Biochemist: A tryptophan stands out in this site, with phenylalanine and proline for company. The target is an Xcc1710-like domain-containing protein from Burkholderiales, and the starting design is a 75-residue minibinder.

Target: MKFQLDEPQGGNSISRHDARGVWVNGQPHTASVLVPWKGEVVAWPPSRFEELQPAHFEAIKALNPELVVFGSGARLRFPSPALWRGLVEARIGFEVMDLAAACRTYNVLASEGRNVLAALLIEG

Starting binder: MSREDFFRIASFHAYEDLDIEEQKEHAKKYMEYYGLSKEELIKKLELYLERYGNHPLLKPEADVAREFLKILKSQ

Modelled complex:
Amino acid sequence: MKFQLDEPQGGNSISRHDARGVWVNGQPHTASVLVPWKGEVVAWPPSRFEELQPAHFEAIKALNPELVVFGSGARLRFPSPALWRGLVEARIGFEVMDLAAACRTYNVLASEGRNVLAALLIEG
Amino acid sequence: MSREDFFRIASFHAYEDLDIEEQKEHAKKYMEYYGLSKEELIKKLELYLERYGNHPLLKPEADVAREFLKILKSQ
Repeated sequence: MKFQLDEPQGGNSISRHDARGVWVNGQPHTASVLVPWKGEVVAWPPSRFEELQPAHFEAIKALNPELVVFGSGARLRFPSPALWRGLVEARIGFEVMDLAAACRTYNVLASEGRNVLAALLIEG
Repeated sequence: MSREDFFRIASFHAYEDLDIEEQKEHAKKYMEYYGLSKEELIKKLELYLERYGNHPLLKPEADVAREFLKILKSQ
């Protein structure tokens, strides 16, 4: 299989996902991760949907994406808007999807050179 | 108490199994969540479909967007 990176624009891609995790740049992640368009994949503390706190979204804000694609896991779940209000105030887009949709959307947007961040909840 | 109790089927298969009133209620809750008017949501979905509606990797998402759009325009 041939990897084709849009090197000037990013470098992260999500090559695989399943119920237990995601593969980013060929590396398996079985716990929640933040996948910025550029730079290192960041461990993300929440391991269950109920654990989500405003501080977790402030961590995303600090990475300054244009758009956050939040993957809520195997099922579509909508976190309270109060949790991501800081993103709205910073004019950062926020879209809720299940994990599979988040991975697909991230890859397309990142390959287009958009400053997208995938926030992937993995309840492993 | 969780929103997924009402929206868990919002991915690309849910609308095929819901009656028209259930689909309208789902669209209403989606609009409330994002603070969108009906017209704003229609515009968002149309722009999404213009750019991604035929993208081979986003077919499930585009199918959901089309179903949302049909429901919103049927009102």

How do they meet?

Structural biologist: All structures and binding effects here are computed, not measured, and may be mistaken. Tyr30, Tyr33 and Tyr34 on the binder's first helix face the patch around target Trp84 and Phe78. Binder residues from Arg51 to Glu61 face a target helix bearing Arg104, Val108 and Glu112.

Biochemist: What happens to binding with Glu16→Gly/Glu61→Asp in the binder?

Structural biologist: It is predicted to go up. On the third helix, the shorter Asp61 keeps the salt bridge to target Arg104 but gives up contact with Ala101. Loop position 16 has no lasting contact either way, while binder His26 now meets target Phe78. Neither substitution can be credited alone, and both carry forward.

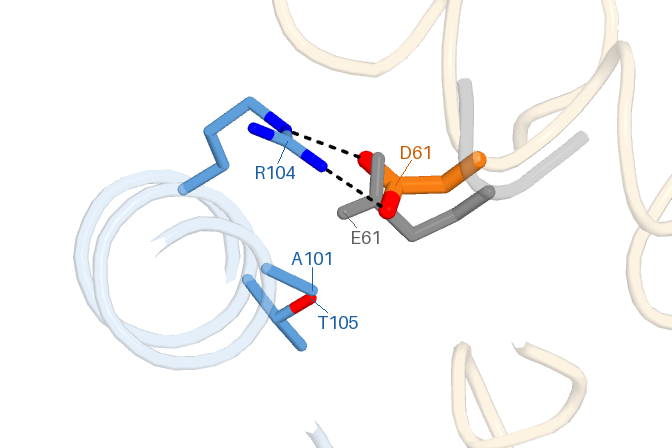
Glu61→Asp, with the old side chain gray, the new one orange, and target Ala101, Arg104 and Thr105 blue. Dashes in these pictures mark polar contacts in a single prediction; the discussion ignores those that don't recur across predictions.

Biochemist: Does Tyr33→Met/Tyr52→Leu/Pro60→Ala strengthen binding?

Structural biologist: No, predicted binding gets weaker. Tyr33 nestles among target Phe78, Pro79, Pro81, Trp84 and Val96, hydrogen-bonding to Trp84 and the Pro79 backbone. Methionine keeps only the Pro81 and Trp84 packing. On the second helix, Leu52 loses tyrosine's hydrogen bond to target Glu112, while Ala60 leaves target Arg104 and the binder shifts. Hydrophobicity alone may be a poor replacement for these tyrosines.

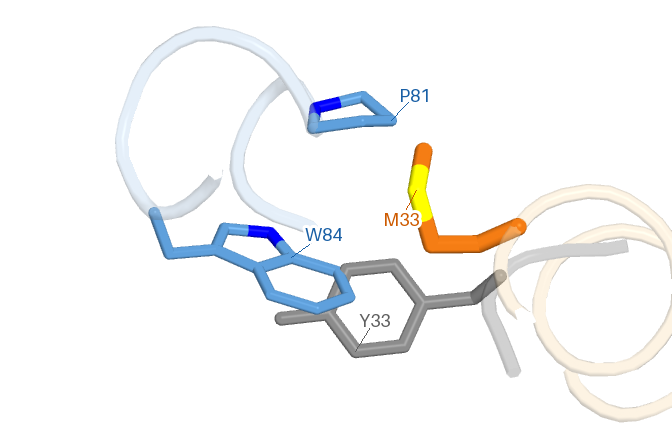
Tyr33→Met beside target Pro81 and Trp84, with the old binder laid onto the new pose.

Biochemist: Is His13→Arg/Leu58→Arg likely to gain or lose affinity?

Structural biologist: It is expected to lose a great deal. In the best design so far, these loop residues touch the target helix, His13 at Ala101 and Leu58 at Arg104 and Val108. The variant has no reliable placement, so repulsion between the new arginines and target Arg104 is only a guess.

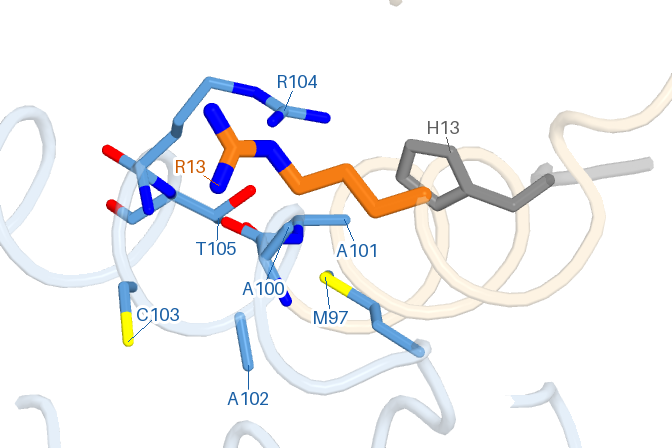
His13→Arg laid onto the earlier design's pose, near target Met97, Ala101 and Arg104.

Biochemist: If the binder carried His13→Pro/Tyr33→Asn/Asp61→Ser, would it bind more strongly?

Structural biologist: No, it is predicted to weaken instead. Of tyrosine's partners, the small Asn33 retains only target Trp84. Ser61 has no charge to pair with target Arg104, and Pro13 leaves target Ala101. The binder moves, and its Tyr34 loses a hydrogen bond to the target's Val96 backbone. Any of these losses could contribute.

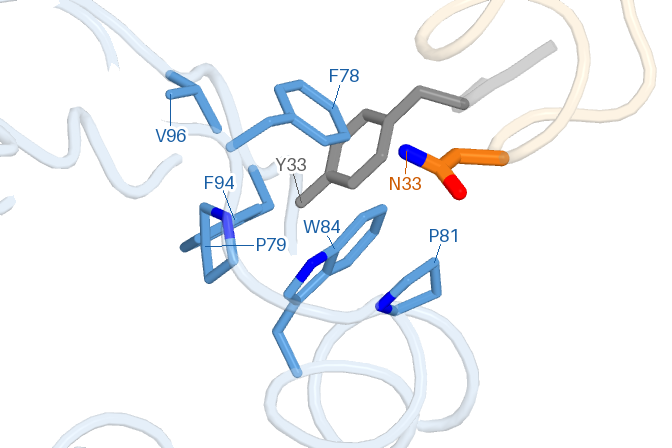
Tyr33→Asn among target Phe78, Pro79, Pro81 and Trp84.

Biochemist: Compared with the best design so far, does Ala10→Ser/Tyr33→Trp/Tyr34→Gln improve binding?

Structural biologist: No, modelled binding declines. Trp33 covers much of the same patch and still bonds to the target's Pro79 backbone, but loses the hydrogen bond to Trp84. Gln34 gives up tyrosine's bonds to the target backbone at Phe94 and Val96, perhaps for lack of reach. Ser10, in a loop, only grazes the target near Asp98.

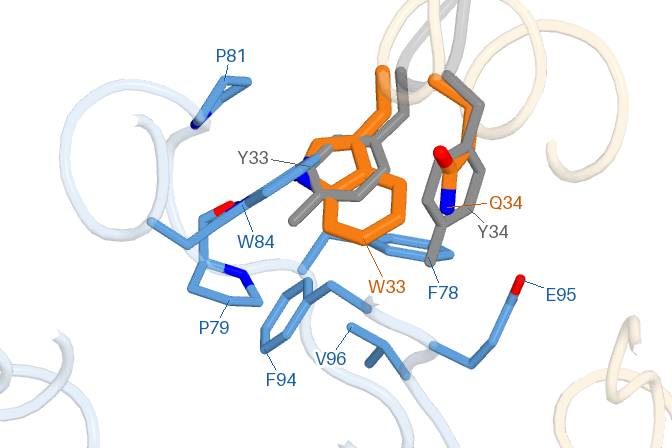
Tyr33→Trp/Tyr34→Gln with target Pro79, Trp84, Phe94 and Val96.

Biochemist: What does Arg8→Phe/Ile9→Val/Asp61→Gln do to binding?

Structural biologist: It is predicted to fall sharply. Loop residue Arg8 pairs with target Glu95, as Asp61 does with target Arg104, and the neutral replacements forfeit those salt bridges. Val9 makes no lasting contact. The binder also shifts, taking its Leu57 off target Val108. Lost charge pairing is a plausible contributor.

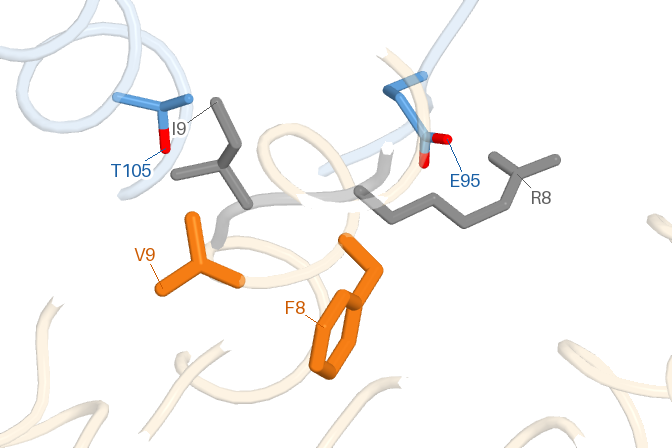
Arg8→Phe/Ile9→Val near target Glu95 and Thr105, with the old binder laid onto the new pose.

Biochemist: Does His13→Met/Asp61→Trp make binding stronger?

Structural biologist: No, it gets far weaker in the prediction. No trustworthy arrangement emerges, so the new contacts are unknown. I would suspect the exchange of a small acid, paired with target Arg104, for a bulky neutral ring, although replacing His13 beside target Ala101 could matter too.

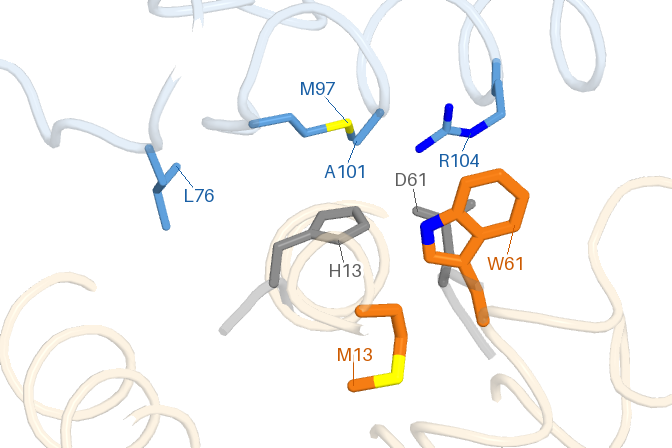
His13→Met/Asp61→Trp with target Leu76, Met97, Ala101 and Arg104.

Biochemist: How would you assess the affinity of Arg8→Ile/Tyr33→Arg/Pro60→Val?

Structural biologist: A large loss is expected. Arg33 rests only against target Phe78, without tyrosine's hydrogen bonds, and a flexible, charged side chain probably suits this largely nonpolar patch poorly. Ile8 also lets go of target Glu95, and Val60 of target Arg104, so the damage is spread across the interface.

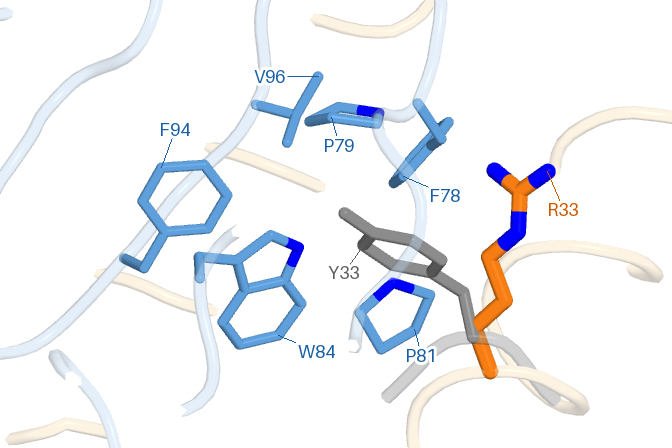
Tyr33→Arg among target Phe78, Pro79, Pro81 and Trp84.

Biochemist: Would a binder carrying Ile9→Val/Ala14→Asn hold on more strongly?

Structural biologist: Yes, it is predicted to, though the contacts don't explain why. Val9 brushes target Glu95 much as isoleucine does, loop position 14 has no persistent partner before or after, and binder His26 actually leaves target Phe78. Both substitutions join the best design so far.

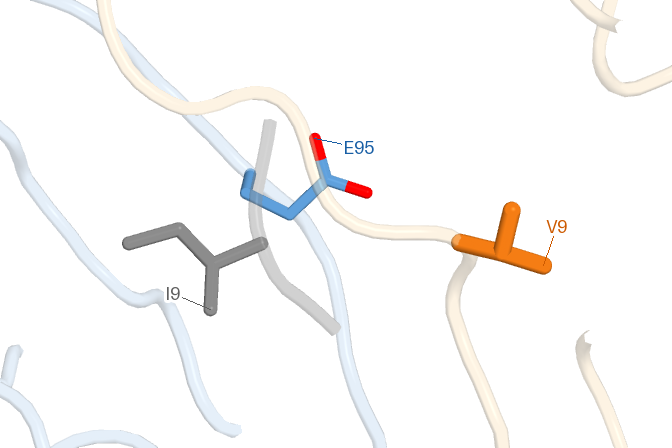
Ile9→Val near target Glu95, with the old binder laid onto the new pose.

Biochemist: Against that design, is binding improved by Met1→Gln/Tyr52→Asp?

Structural biologist: No, computed binding declines steeply. Tyr52 lies against target Val108 and Glu112 and hydrogen-bonds to the glutamate. Aspartate instead puts a negative charge beside that acid, probably repelling it, and binder Arg51 loses its salt bridge there too. At the chain's start, Gln1 drops methionine's contact with target Glu66.

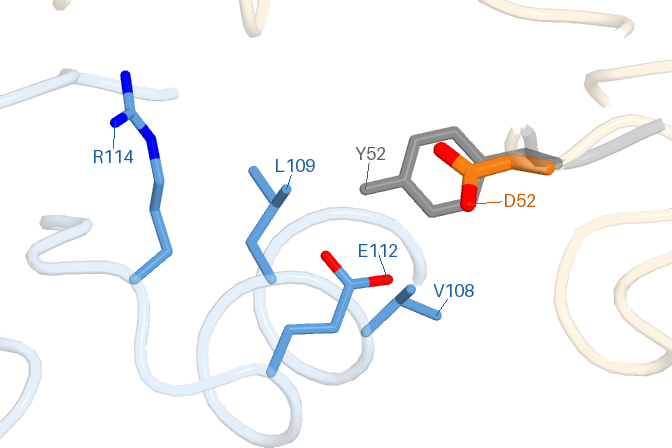
Tyr52→Asp beside target Val108, Leu109, Glu112 and Arg114.

Biochemist: What happens to binding with Phe6→Met/Asp61→Leu?

Structural biologist: It is predicted to drop a long way. Leu61 touches target Ala101 but cannot form the salt bridge with Arg104, which looks like a poor trade. Loop position 6 switches from target Leu67 to Glu66. The binder shifts, separating its Phe12 from target Leu76 and its Pro60 from target Arg104.

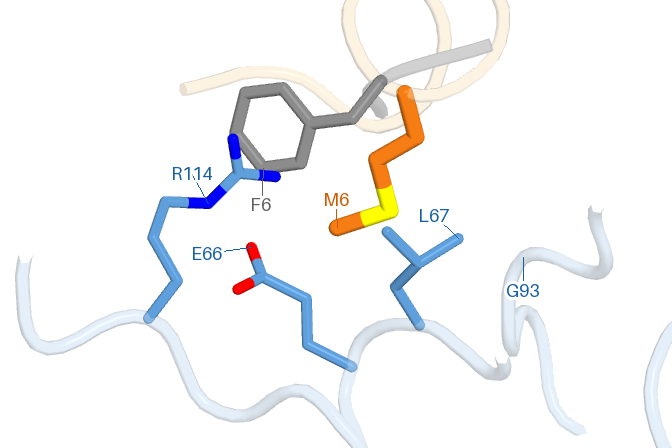
Phe6→Met near target Glu66, Leu67, Gly93 and Arg114.

Biochemist: Does Asp5→Tyr/Pro60→Asp strengthen the interaction?

Structural biologist: No, modelled binding weakens. Pro60, on the third helix, leans on target Arg104. An acid might seem a natural partner for arginine, yet Asp60 makes no stable contact and the binder repositions. Tyr5, in a loop, only skims target Glu95. Proline's packing or its rigidity may be what is missed.

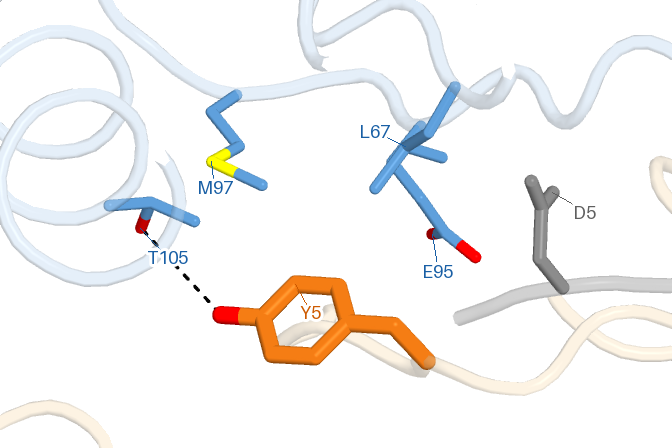
Asp5→Tyr near target Leu67, Glu95 and Met97, with the old binder laid onto the new pose.

Biochemist: Should Asp5→Tyr/Arg8→Ala/Leu57→Gln gain or lose affinity?

Structural biologist: It is expected to gain. Tyr5 lightly touches target Glu66 and Arg114, Ala8 loosens the contact with target Glu95, and loop residue Gln57 keeps leucine's place on target Val108. New hydrogen bonds join the backbones of binder Ser11 and target Asp98, and link binder Tyr34 to the target's Phe94 backbone. The benefit may therefore be indirect. All three substitutions carry forward.

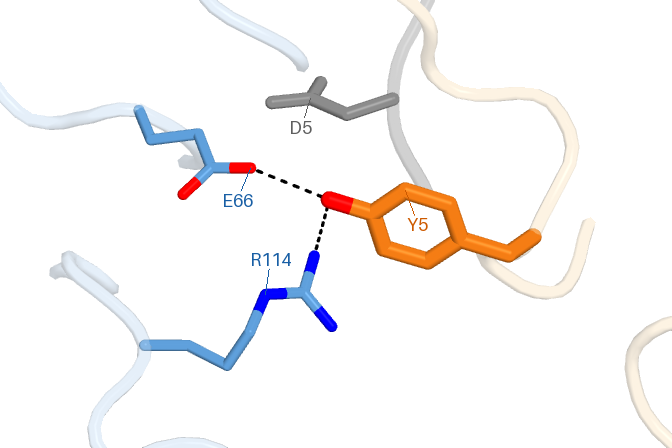
Asp5→Tyr near target Glu66 and Arg114, with the old binder laid onto the new pose.

Biochemist: With Tyr34→Val/Leu58→Tyr, would binding get stronger?

Structural biologist: No, it is predicted to weaken greatly. The complex is too uncertain to read contacts from. Valine lacks the ring and hydroxyl with which Tyr34 meets target Trp84 and the Phe94 and Val96 backbone. Tyr58 might also crowd target Arg104 and Val108, where leucine fits.

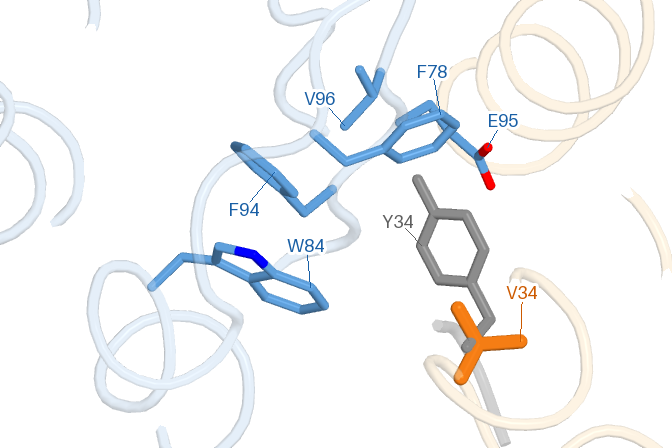
Tyr34→Val laid onto the earlier design's pose, beside target Trp84, Phe94 and Val96.

Biochemist: Does Tyr33→Asn/Glu40→Asp bind better than the best design so far?

Structural biologist: No, predicted binding declines severely. Asn33 keeps only target Phe78, losing the remaining packing and tyrosine's hydrogen bonds. Binder Ser11 also parts from target Asp98. Position 40, on the second helix, has no regular contact with either acid in place, so the missing tyrosine is the likelier cause.

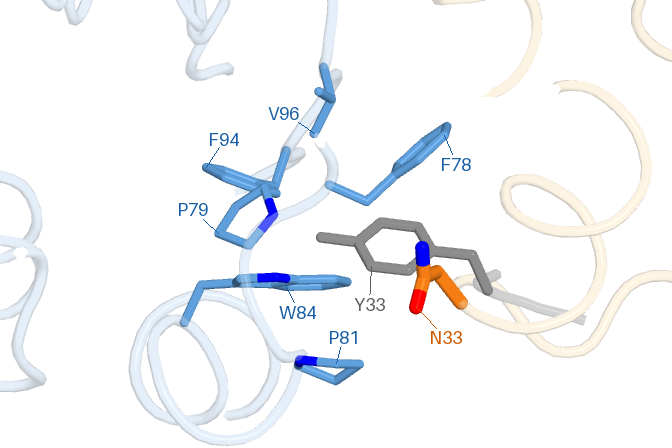
Tyr33→Asn with target Phe78, Pro79, Trp84 and Val96.

Biochemist: What becomes of binding with Phe12→Tyr/Tyr30→Phe?

Structural biologist: It is predicted to stay about level. Loop residue Tyr12 retains target Leu76 but not Asp98. Phe30 loses the hydrogen bond to target Glu95 and only grazes Phe78. New backbone hydrogen bonds from binder Phe6 and Phe7 to that glutamate may compensate. The best design so far is unchanged.

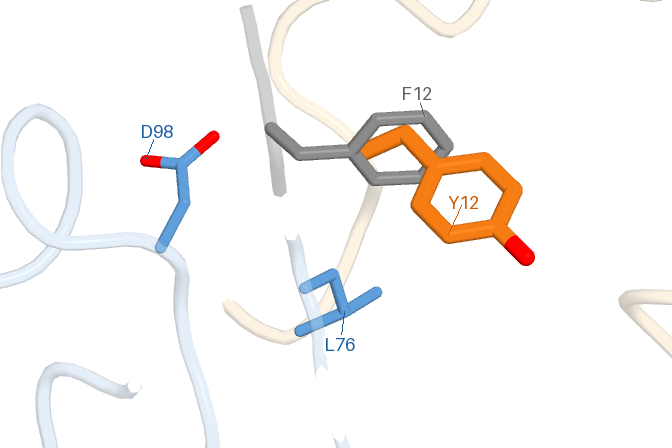
Phe12→Tyr beside target Leu76 and Asp98.

Biochemist: Does Tyr33→Phe/Leu58→Met tighten binding?

Structural biologist: No, computed binding gets weaker. Phe33 preserves much of the ring packing but, without a hydroxyl, cannot hydrogen-bond to target Trp84 or the Pro79 backbone. Binder Tyr30 and Tyr34 lose contacts as well. Met58 keeps leucine's partners and adds target Thr105, which points toward the missing hydroxyl without isolating it.

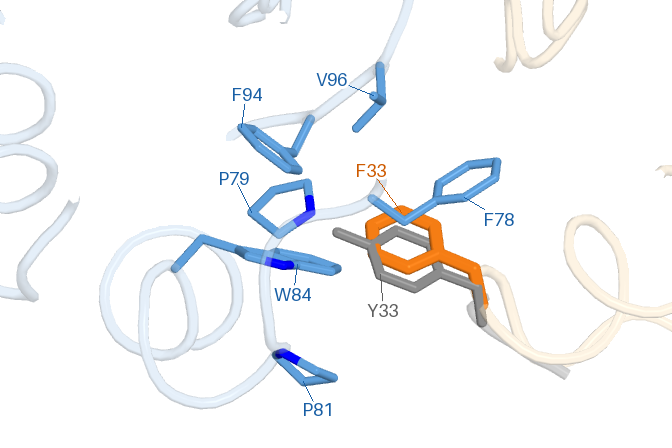
Tyr33→Phe among target Phe78, Pro79, Trp84 and Phe94.

Biochemist: Is affinity likely to rise or fall with Ala8→Leu/Tyr52→Ile?

Structural biologist: It is expected to fall heavily. Ile52 meets target Leu109 instead of Val108 and Glu112, and a new hydrogen bond from binder His55 to that glutamate apparently cannot compensate. Leu8 makes only glancing contacts, while binder Ser11, Phe12 and His13 all lose interactions with target Asp98. Either region could be responsible.

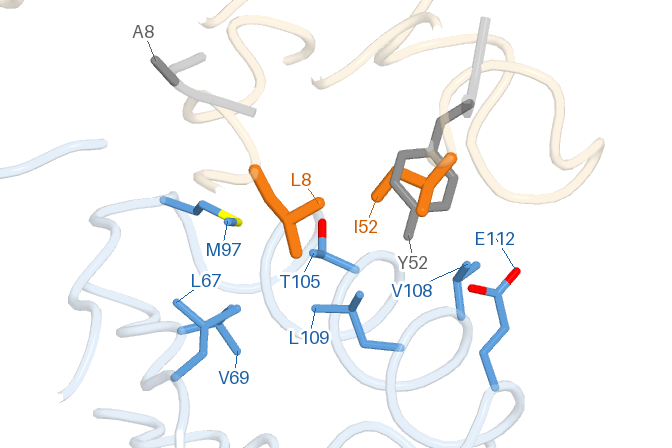
Ala8→Leu/Tyr52→Ile with target Met97, Thr105, Val108, Leu109 and Glu112.

Biochemist: Which design is best overall?

Structural biologist: The one carrying Asp5→Tyr/Arg8→Ala/Ile9→Val/Ala14→Asn/Glu16→Gly/Leu57→Gln/Glu61→Asp. It is predicted to bind far better than the starting design, and its interface is modelled with confidence.

Final binder: MSREYFFAVASFHNYGDLDIEEQKEHAKKYMEYYGLSKEELIKKLELYLERYGNHPQLKPDADVAREFLKILKSQ

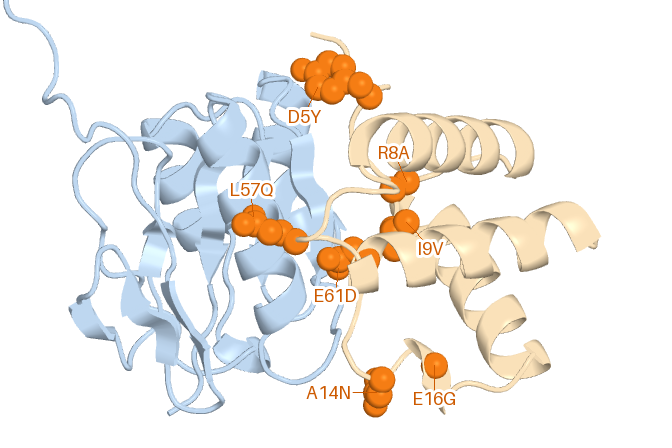
The whole final complex, with the target pale blue, the binder pale orange, and side chains that differ from the start as orange spheres.

Biochemist: So what does this target want from a binder?

Structural biologist: The predictions favor tyrosines at binder positions 33 and 34, whose rings pack around target Trp84 while their hydroxyls reach the target backbone. They favor another at 52, spanning target Val108 and Glu112, with binder Arg51 pairing with that glutamate. Around target Arg104, they prefer a binder with a short acid at 61, proline at 60 and leucine at 58. The binder loop from 11 to 13 lies along target Asp98, while positions 8 and 57 can accept alanine and glutamine.

Because the substitutions come in groups, these individual preferences are inferences. Still, the predictions argue against replacing the tyrosines at 33, 34 or 52, even with another aromatic at 33, and against neutralizing position 61, putting charge or a large ring at 58, or setting an acid beside target Glu112.